Nanobody substitutions against heat shock protein HspQ

Target, HspQ from Pseudomonadota: MTTMDEKIASFGIGQVIHHREFNYRGVIFDVDAVFQGTEEWFQKNVGVGNPSKEEPWYHVLIDQDGRVAYVAERNLLADDPTEPVEHPLLENFFTGFNGDHYQARQTLN

Starting nanobody, numbered sequentially like the target: QVQLVESGGGLVQAGGSLRLSCAASGFTSKILLEAWYRQAPGKEREWVAAIPVSGGKTKYADSVKGRFTISRDNAKNTVYLQMNSLKPEDTAVYYCYVSNYLDYWGQGTQVTVSA

This is the structural model for those sequences.
């Protein structure tokens, strides 16, 4: 039984999400199909939710914090997109917020 | 091993300038974001300036906008913070921050601005 399953991300760039276990919201600005960190980082930093390295992992601009998070798919939930995210780098990645999601720069084809 | 080595801190009179450097080594994957944070005595660490590595503009906290400039030298993998028109309220330990899906922090360098 061999299959070429592509990991399908449940969330997209520009989507507003919140962390299942921690009390923060954010907006996704990049997605990795699988974990791209080191084993050392994983062992030191990944504790809750029992995430897999084989699921999608998301780069998140944390609302009002100025930091970036790296979060496994199972630890994310969609959040109310009508509540804006504030981050100092928001304009670096997005052109605006349309009430549903943030519009990534250079997504217009 | 990833290492962040900060330098350039010190004592300076109000109105003066300092340039902080953070040399990064040991990164084997893409760097997404480099930034400077600071922490004054008795206060929480706060973001100061950020530079996205691919395709973005530098950004600054309102308190330093127009006075501080973040930049990087891609060949040396080094990020800089040029601090001009320094004020006593800029006194803090300044930390280099680098993200490549992992958060890395420097040891901090003290900046003291005397009246």
């Amino acid at each position: 039984m061999t299959t070429m399953d592509e990991k399908i991300a449940s969330f997209g760039i520009g989507q507003v999400i919140h962390h299942r276990e921690f009390n923060y919201r954010g907006v996704i600005f990049d997605v990795d199909a699988v974990f791209q960190g080191t084993e050392e980082w994983f062992q030191k930093n990944v504790g809750v939710g029992n995430p897999s390295k084989e699921e999608p992992w998301y780069h998140v601009l944390i609302d009002q914090d100025g930091r970036v998070a790296y979060v496994a798919e199972r630890n994310l939930l969609a959040d109310d997109p009508t509540e804006p995210v504030e981050h100092p780098l928001l304009e670096n990645f997005f052109t605006g917020f349309n009430g549903d999601h943030y519009q990534a720069r250079q997504t217009l084809n | 091993q990833v290492q962040l080595v900060e330098s350039g801190g010190g004592l300076v009179q109000a109105g003066g300038s300092l340039r902080l450097s953070c040399a990064a080594s040991g990164f084997t994957s893409k760097i997404l974001l480099e930034a400077w944070y600071r922490q004054a005595p008795g206060k929480e660490r706060e973001w100061v300036a950020a530079i996205p590595v691919s395709g973005g503009k530098t950004k600054y906290a309102d308190s330093v906008k127009g006075r501080f400039t973040i930049s990087r030298d891609n060949a040396k993998n080094t990020v800089y913070l040029q601090m001009n028109s320094l004020k006593p309220e800029d006194t803090a330990v300044y930390y280099c921050y680098v993200s490549n899906y992992l958060d890395y922090w420097g040891q901090g360098t003290q900046v003291t601005v005397s009246a």

All structures and binding effects here come from computer prediction, not measurement.

1. Problem: The nanobody's Tyr97, in CDR3, grazes target Arg67 and Val68. What happens to predicted binding in the Tyr97→Phe variant? Solution: It likely goes down. The model finds no reliable placement for the nanobody. The missing hydroxyl may matter, though such faint contacts hardly explain the loss. Tyr97 stays.

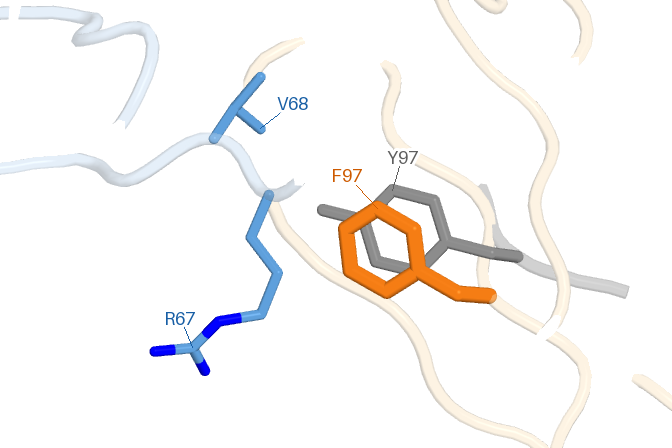
Tyr97→Phe beside Arg67 and Val68, with the old side chain gray, the new one orange and target residues blue. The close-ups each come from a single predicted structure, whose polar contacts are dashed; some don't hold up in repeat predictions, and the text doesn't count them.

2. Problem: CDR3 Leu102 rests against target Trp41. In the computational model, does Leu102→Phe tighten or loosen the complex? Solution: It tightens the complex. Phe102 touches target Gly37, His59 and Tyr70 as well as Trp41, so the larger ring probably fills this aromatic patch better. Contacts elsewhere also shift, with a hydrogen bond gained and a salt bridge lost. This becomes the working design.

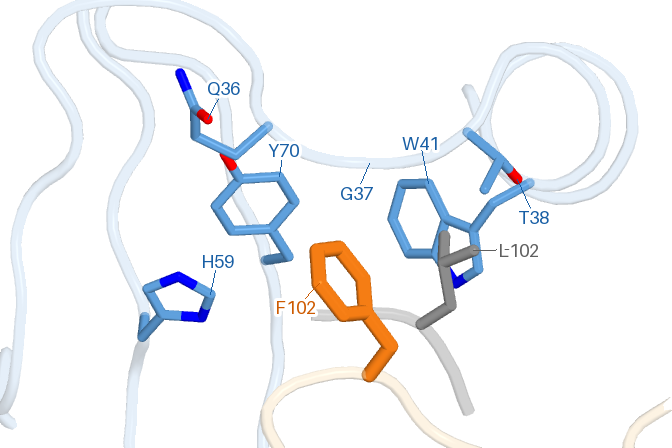
Leu102→Phe among target Gly37, Trp41, His59 and Tyr70.

3. Problem: The nanobody's Tyr97 now lies against target Arg67 and hydrogen-bonds to the Val68 backbone. Would the Tyr97→Ala variant be predicted to bind less well than the working design? Solution: Yes, far less well. No dependable binding arrangement emerges, probably because a methyl group replaces neither the ring nor its hydroxyl. Tyr97 is retained.

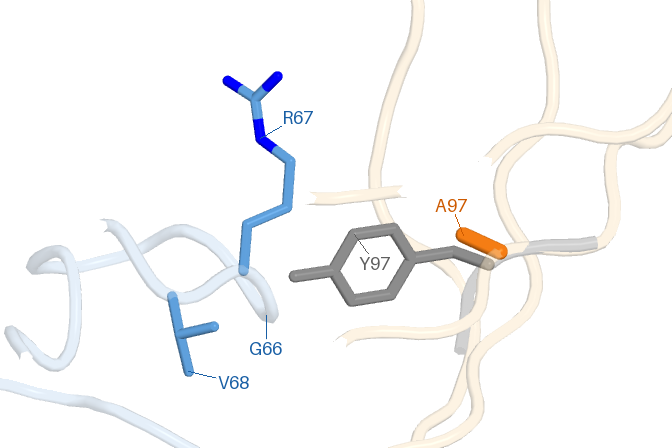
Tyr97→Ala near target Gly66, Arg67 and Val68.

4. Problem: CDR1 Leu32 touches target Phe29. Classify the predicted effect of Leu32→Val on binding as increased, decreased, or unchanged. Solution: Decreased. Val32 makes no lasting contact with HspQ and seems too short to reach this hydrophobic surface. Leu32 stays.

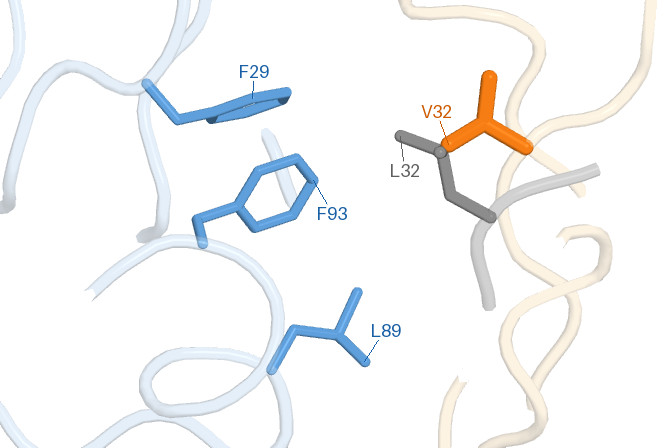
Leu32→Val near target Phe29, Leu89 and Phe93.

5. Problem: CDR3 Tyr101 sits against target Phe29, Asp30 and His59. What happens to predicted binding in the Tyr101→Arg variant? Solution: It likely goes up. Arg101 gives up Phe29 but forms a salt bridge with Asp30, and it adds a backbone hydrogen bond to the His59 contact. Pairing with the acidic Asp30 plausibly helps. Arg101 joins the working design.

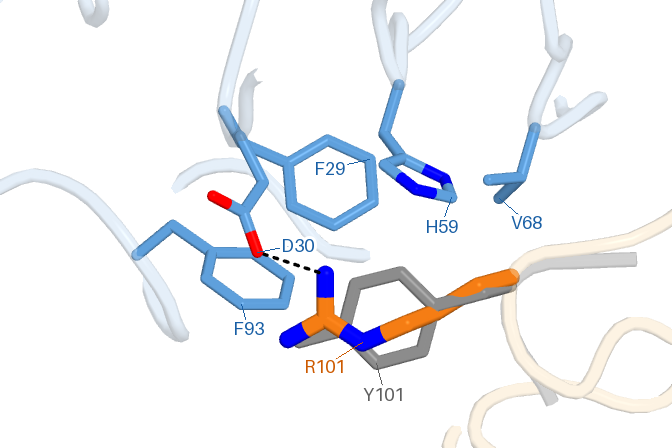
Tyr101→Arg beside target Phe29, Asp30 and His59.

6. Problem: The nanobody's Tyr97 still meets target Arg67 and the Val68 backbone. In the model, does Tyr97→Asp tighten or loosen the complex? Solution: It loosens the complex greatly, leaving the nanobody's placement uncertain. An acid might seem to suit Arg67, but aspartate presumably lacks tyrosine's reach and flat surface. The substitution is dropped.

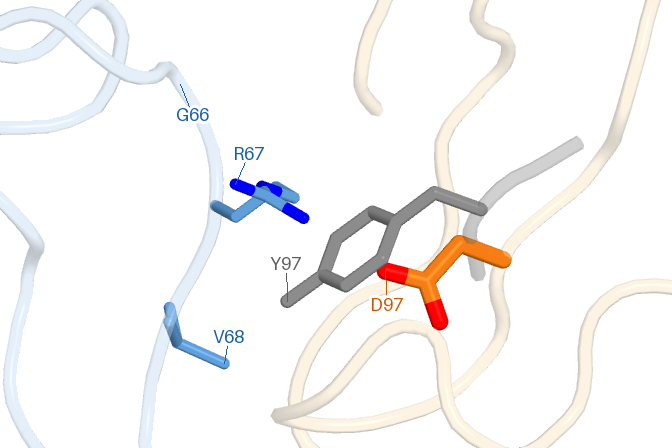
Tyr97→Asp near target Gly66, Arg67 and Val68.

7. Problem: CDR3 Asp103 makes a backbone hydrogen bond with target Trp41. Would the Asp103→Glu variant be expected to bind less well than the working design? Solution: No, it would likely bind better. Glu103 trades that bond for a salt bridge with target Arg67, which its extra methylene probably brings within reach. The nanobody's Leu32 also gains contact with target Leu89 and Phe93, while its Pro52 and Tyr104 each lose a contact. Glu103 is carried forward.

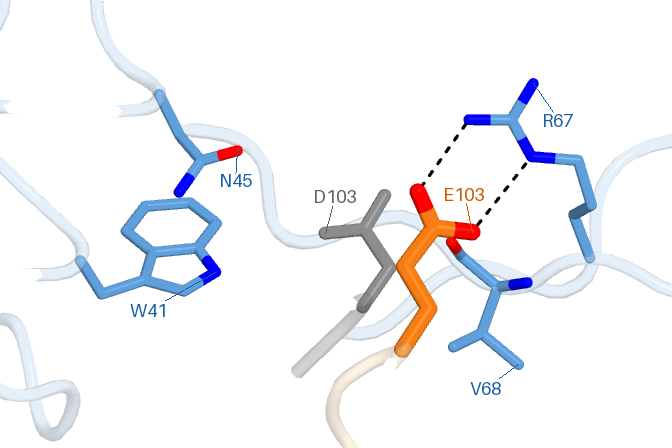
Asp103→Glu with target Trp41 and Arg67.

8. Problem: The nanobody's Arg101 now forms salt bridges with target Asp30 and Asp32, and both touches and hydrogen-bonds to His59. Classify the predicted effect of the reversal Arg101→Tyr on binding. Solution: Essentially unchanged. Tyr101 touches Phe29, Asp30 and His59, keeps the backbone bond to His59, and this time hydrogen-bonds to Asp30. These contacts may offset the lost salt bridges, so arginine's earlier advantage appears to depend on context. The working design keeps Arg101.

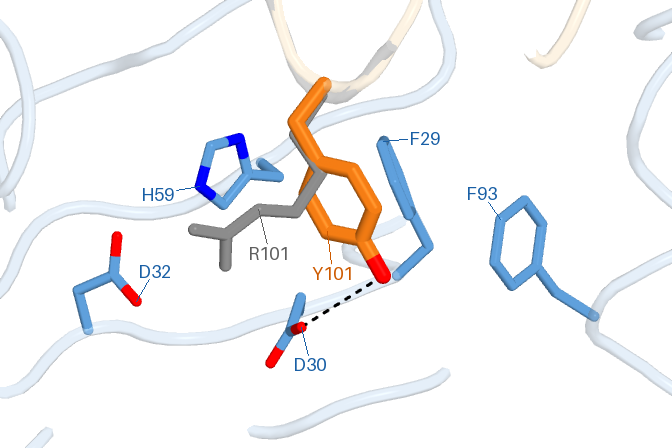
Arg101→Tyr beside target Phe29, Asp30, Asp32 and His59.

9. Problem: The nanobody's Arg101 engages the same target residues, Asp30, Asp32 and His59. What happens to predicted binding in the Arg101→Thr variant? Solution: It likely goes down sharply. Thr101 only touches His59, and the neighbouring Phe102 loses its own contact with that residue. Threonine is probably too short to reach Asp30 as arginine and tyrosine do. Arg101 stays.

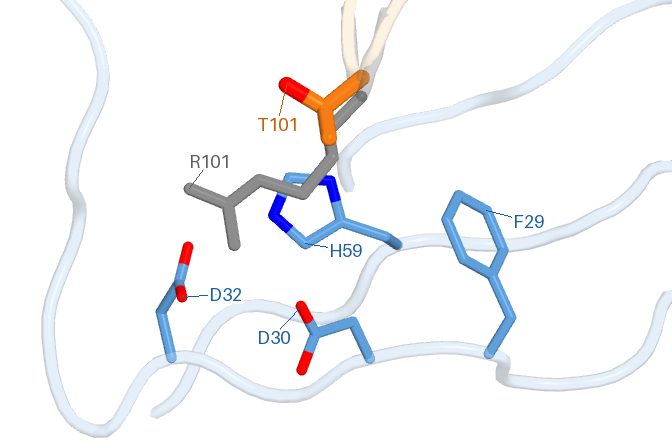
Arg101→Thr near target Asp30, Asp32 and His59.

10. Problem: CDR1 Lys30 has no consistent contact with HspQ. In the model, does Lys30→Leu tighten or loosen the complex? Solution: Neither; the modelled complex is about as tight as before. Leu30 also finds no regular partner, suggesting that this position lies outside the interface. Lys30 is kept.

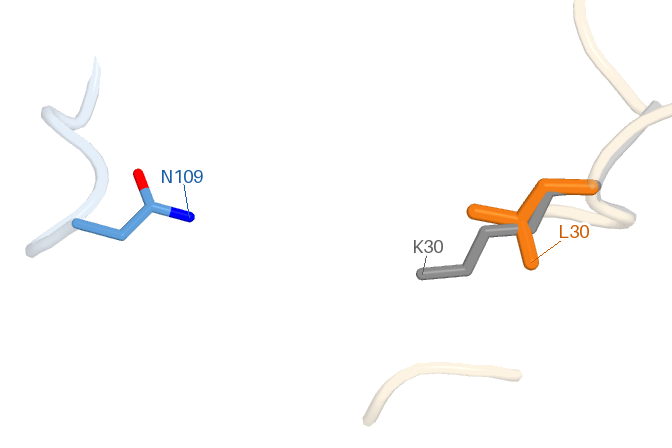
Lys30→Leu with target Asn109.

11. Problem: The nanobody's Tyr97 leans on target Arg67 and bonds to the Val68 backbone. Would the Tyr97→Arg variant be predicted to bind less well than the working design? Solution: Yes, far less well. The model cannot place the nanobody with any certainty. Arginine has length, but it lacks the phenol ring and may be repelled by Arg67. Tyr97 remains.

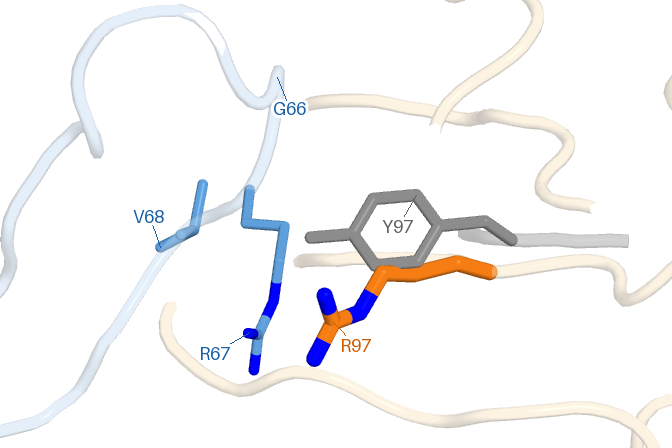
Tyr97→Arg near target Gly66, Arg67 and Val68.

12. Problem: CDR3 Asn100 only brushes target Val68. Classify the predicted effect of Asn100→Arg on binding. Solution: Greatly decreased. Arg100 finds no stable partner, while the nanobody's Leu32 loses target Leu89 and its Tyr37 loses a hydrogen bond to target Asp65. The residue's own contacts do not explain so large a drop; a disturbed loop shape is one possibility. Asn100 stays.

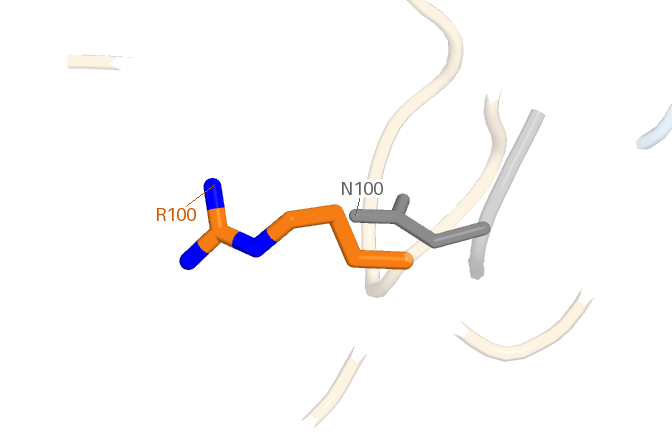
Asn100→Arg, with no target residue close enough to be drawn.

13. Problem: Unlike in the starting design, the nanobody's Tyr97 has a firm contact with target Arg67 and a hydrogen bond to the Val68 backbone. What happens to predicted binding with Tyr97→Phe in this setting? Solution: It likely goes down. Phe97 lies against Gly66 and Arg67 but cannot make the hydrogen bond. The loss is milder than with alanine, aspartate or arginine, suggesting that ring and hydroxyl both contribute. The working design keeps Tyr97.

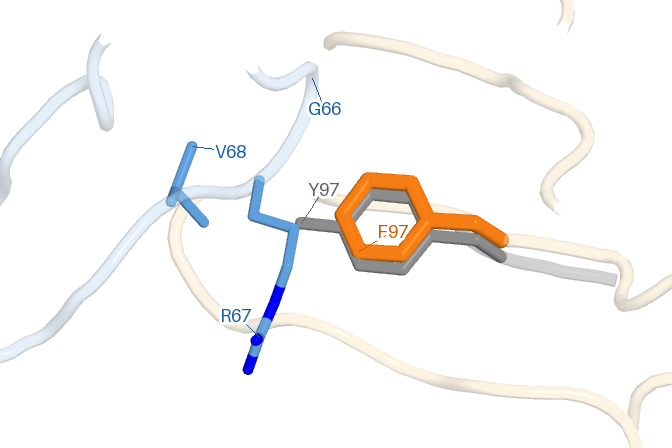
Tyr97→Phe beside target Gly66, Arg67 and Val68.

14. Problem: CDR1 Leu33 rests on target Pro88 and Leu89. In the model, does Leu33→Gln tighten or loosen the complex? Solution: Neither, to any clear degree. Gln33 keeps Leu89 and hydrogen-bonds to the target's Gly66 backbone, while the Pro88 contact and the bond from nanobody Tyr37 to target Asp65 disappear. Gains and losses seem to cancel, and Leu33 stays.

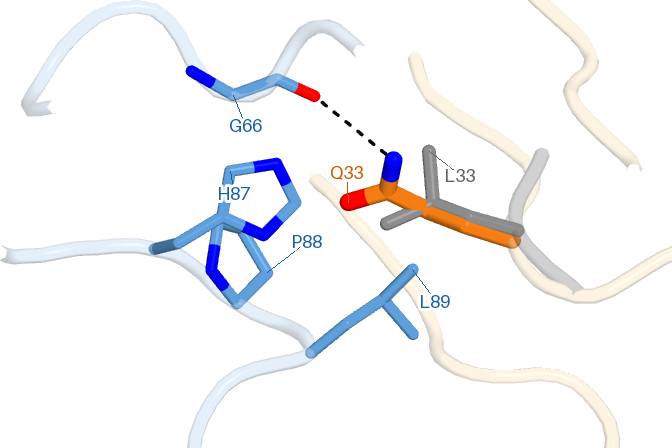
Leu33→Gln among target Gly66, Pro88 and Leu89.

15. Problem: CDR3 Ser99 sits against target Val68. Would the Ser99→Tyr variant be expected to bind less well than the working design? Solution: Yes, much less well. Tyr99 keeps Val68, reaches target Phe29 and hydrogen-bonds to His59, and the framework gains contacts too. However, the nanobody's Leu32 loses target Leu89 and Phe93, and its Leu33 loses Pro88. The bulky ring probably pushes CDR1 off its hydrophobic patch. The substitution is discarded.

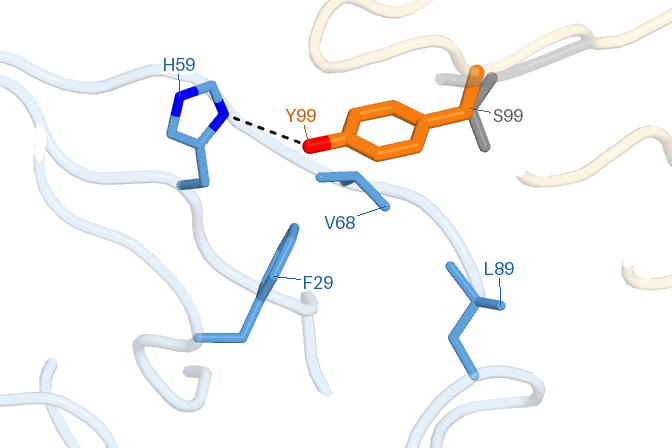
Ser99→Tyr among target Phe29, His59, Val68 and Leu89.

16. Problem: The nanobody's Ser99 again starts in contact with target Val68. Classify the predicted effect of Ser99→Ala on binding. Solution: Increased. Ala99 keeps that contact, although nanobody Tyr37 loses a hydrogen bond to target Asp65. No new contact explains the gain, but a small nonpolar side chain may suit valine better than a hydroxyl does. Ala99 enters the working design.

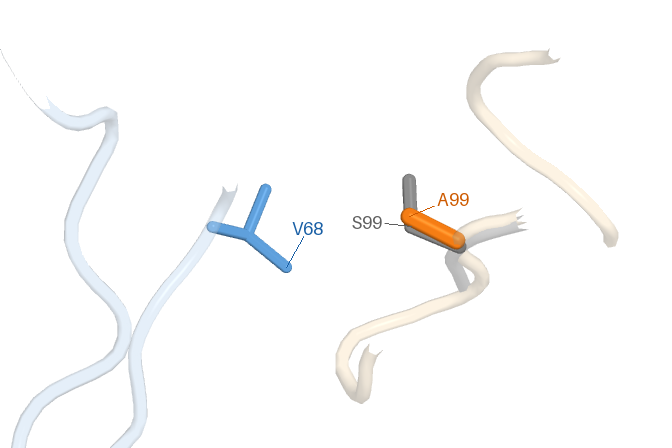
Ser99→Ala beside target Val68.

17. Problem: CDR2 Ala50 touches target Pro88. What happens to predicted binding in the Ala50→Val variant? Solution: It likely goes down. Val50 still touches only Pro88, so the contacts give no clear reason; the branched side chain may crowd a snug spot. Ala50 stays.

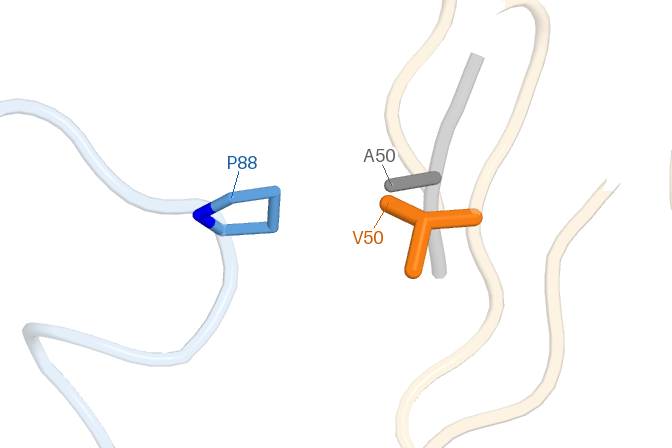
Ala50→Val beside target Pro88.

The best design carries Ser99→Ala, Tyr101→Arg, Leu102→Phe and Asp103→Glu, all in CDR3. It is predicted to bind far better than the starting nanobody, and its interface is modelled with confidence.

Final nanobody: QVQLVESGGGLVQAGGSLRLSCAASGFTSKILLEAWYRQAPGKEREWVAAIPVSGGKTKYADSVKGRFTISRDNAKNTVYLQMNSLKPEDTAVYYCYVANRFEYWGQGTQVTVSA

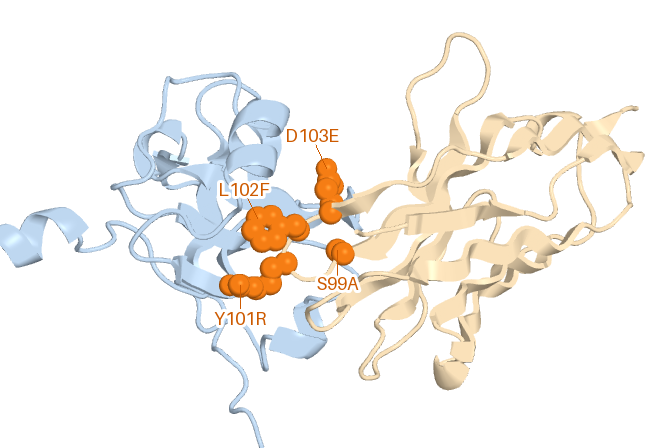
The final complex, with HspQ pale blue, the nanobody pale orange and the side chains that differ from the start as orange spheres.

Against HspQ, the predictions favor an interface built around CDR3. Nanobody position 97 needs tyrosine, with its ring on target Arg67 and its hydroxyl at the Val68 backbone. Position 99 does best small and nonpolar against Val68. Position 101 needs a long side chain that can bond to target Asp30, either arginine or, in the later setting, tyrosine. Phenylalanine at 102 suits the target's Trp41, His59 and Tyr70, and glutamate at 103 pairs with Arg67. Outside CDR3, Leu32, Leu33 and Ala50 cover the target's hydrophobic Pro88, Leu89 and Phe93, while framework Tyr37 and Trp105 add contacts with Arg67. Position 33 also tolerates glutamine, and position 30 leucine. The predictions argue against replacing Tyr97, shortening the side chains at 32 or 101, and adding bulk at 50, 99 or 100.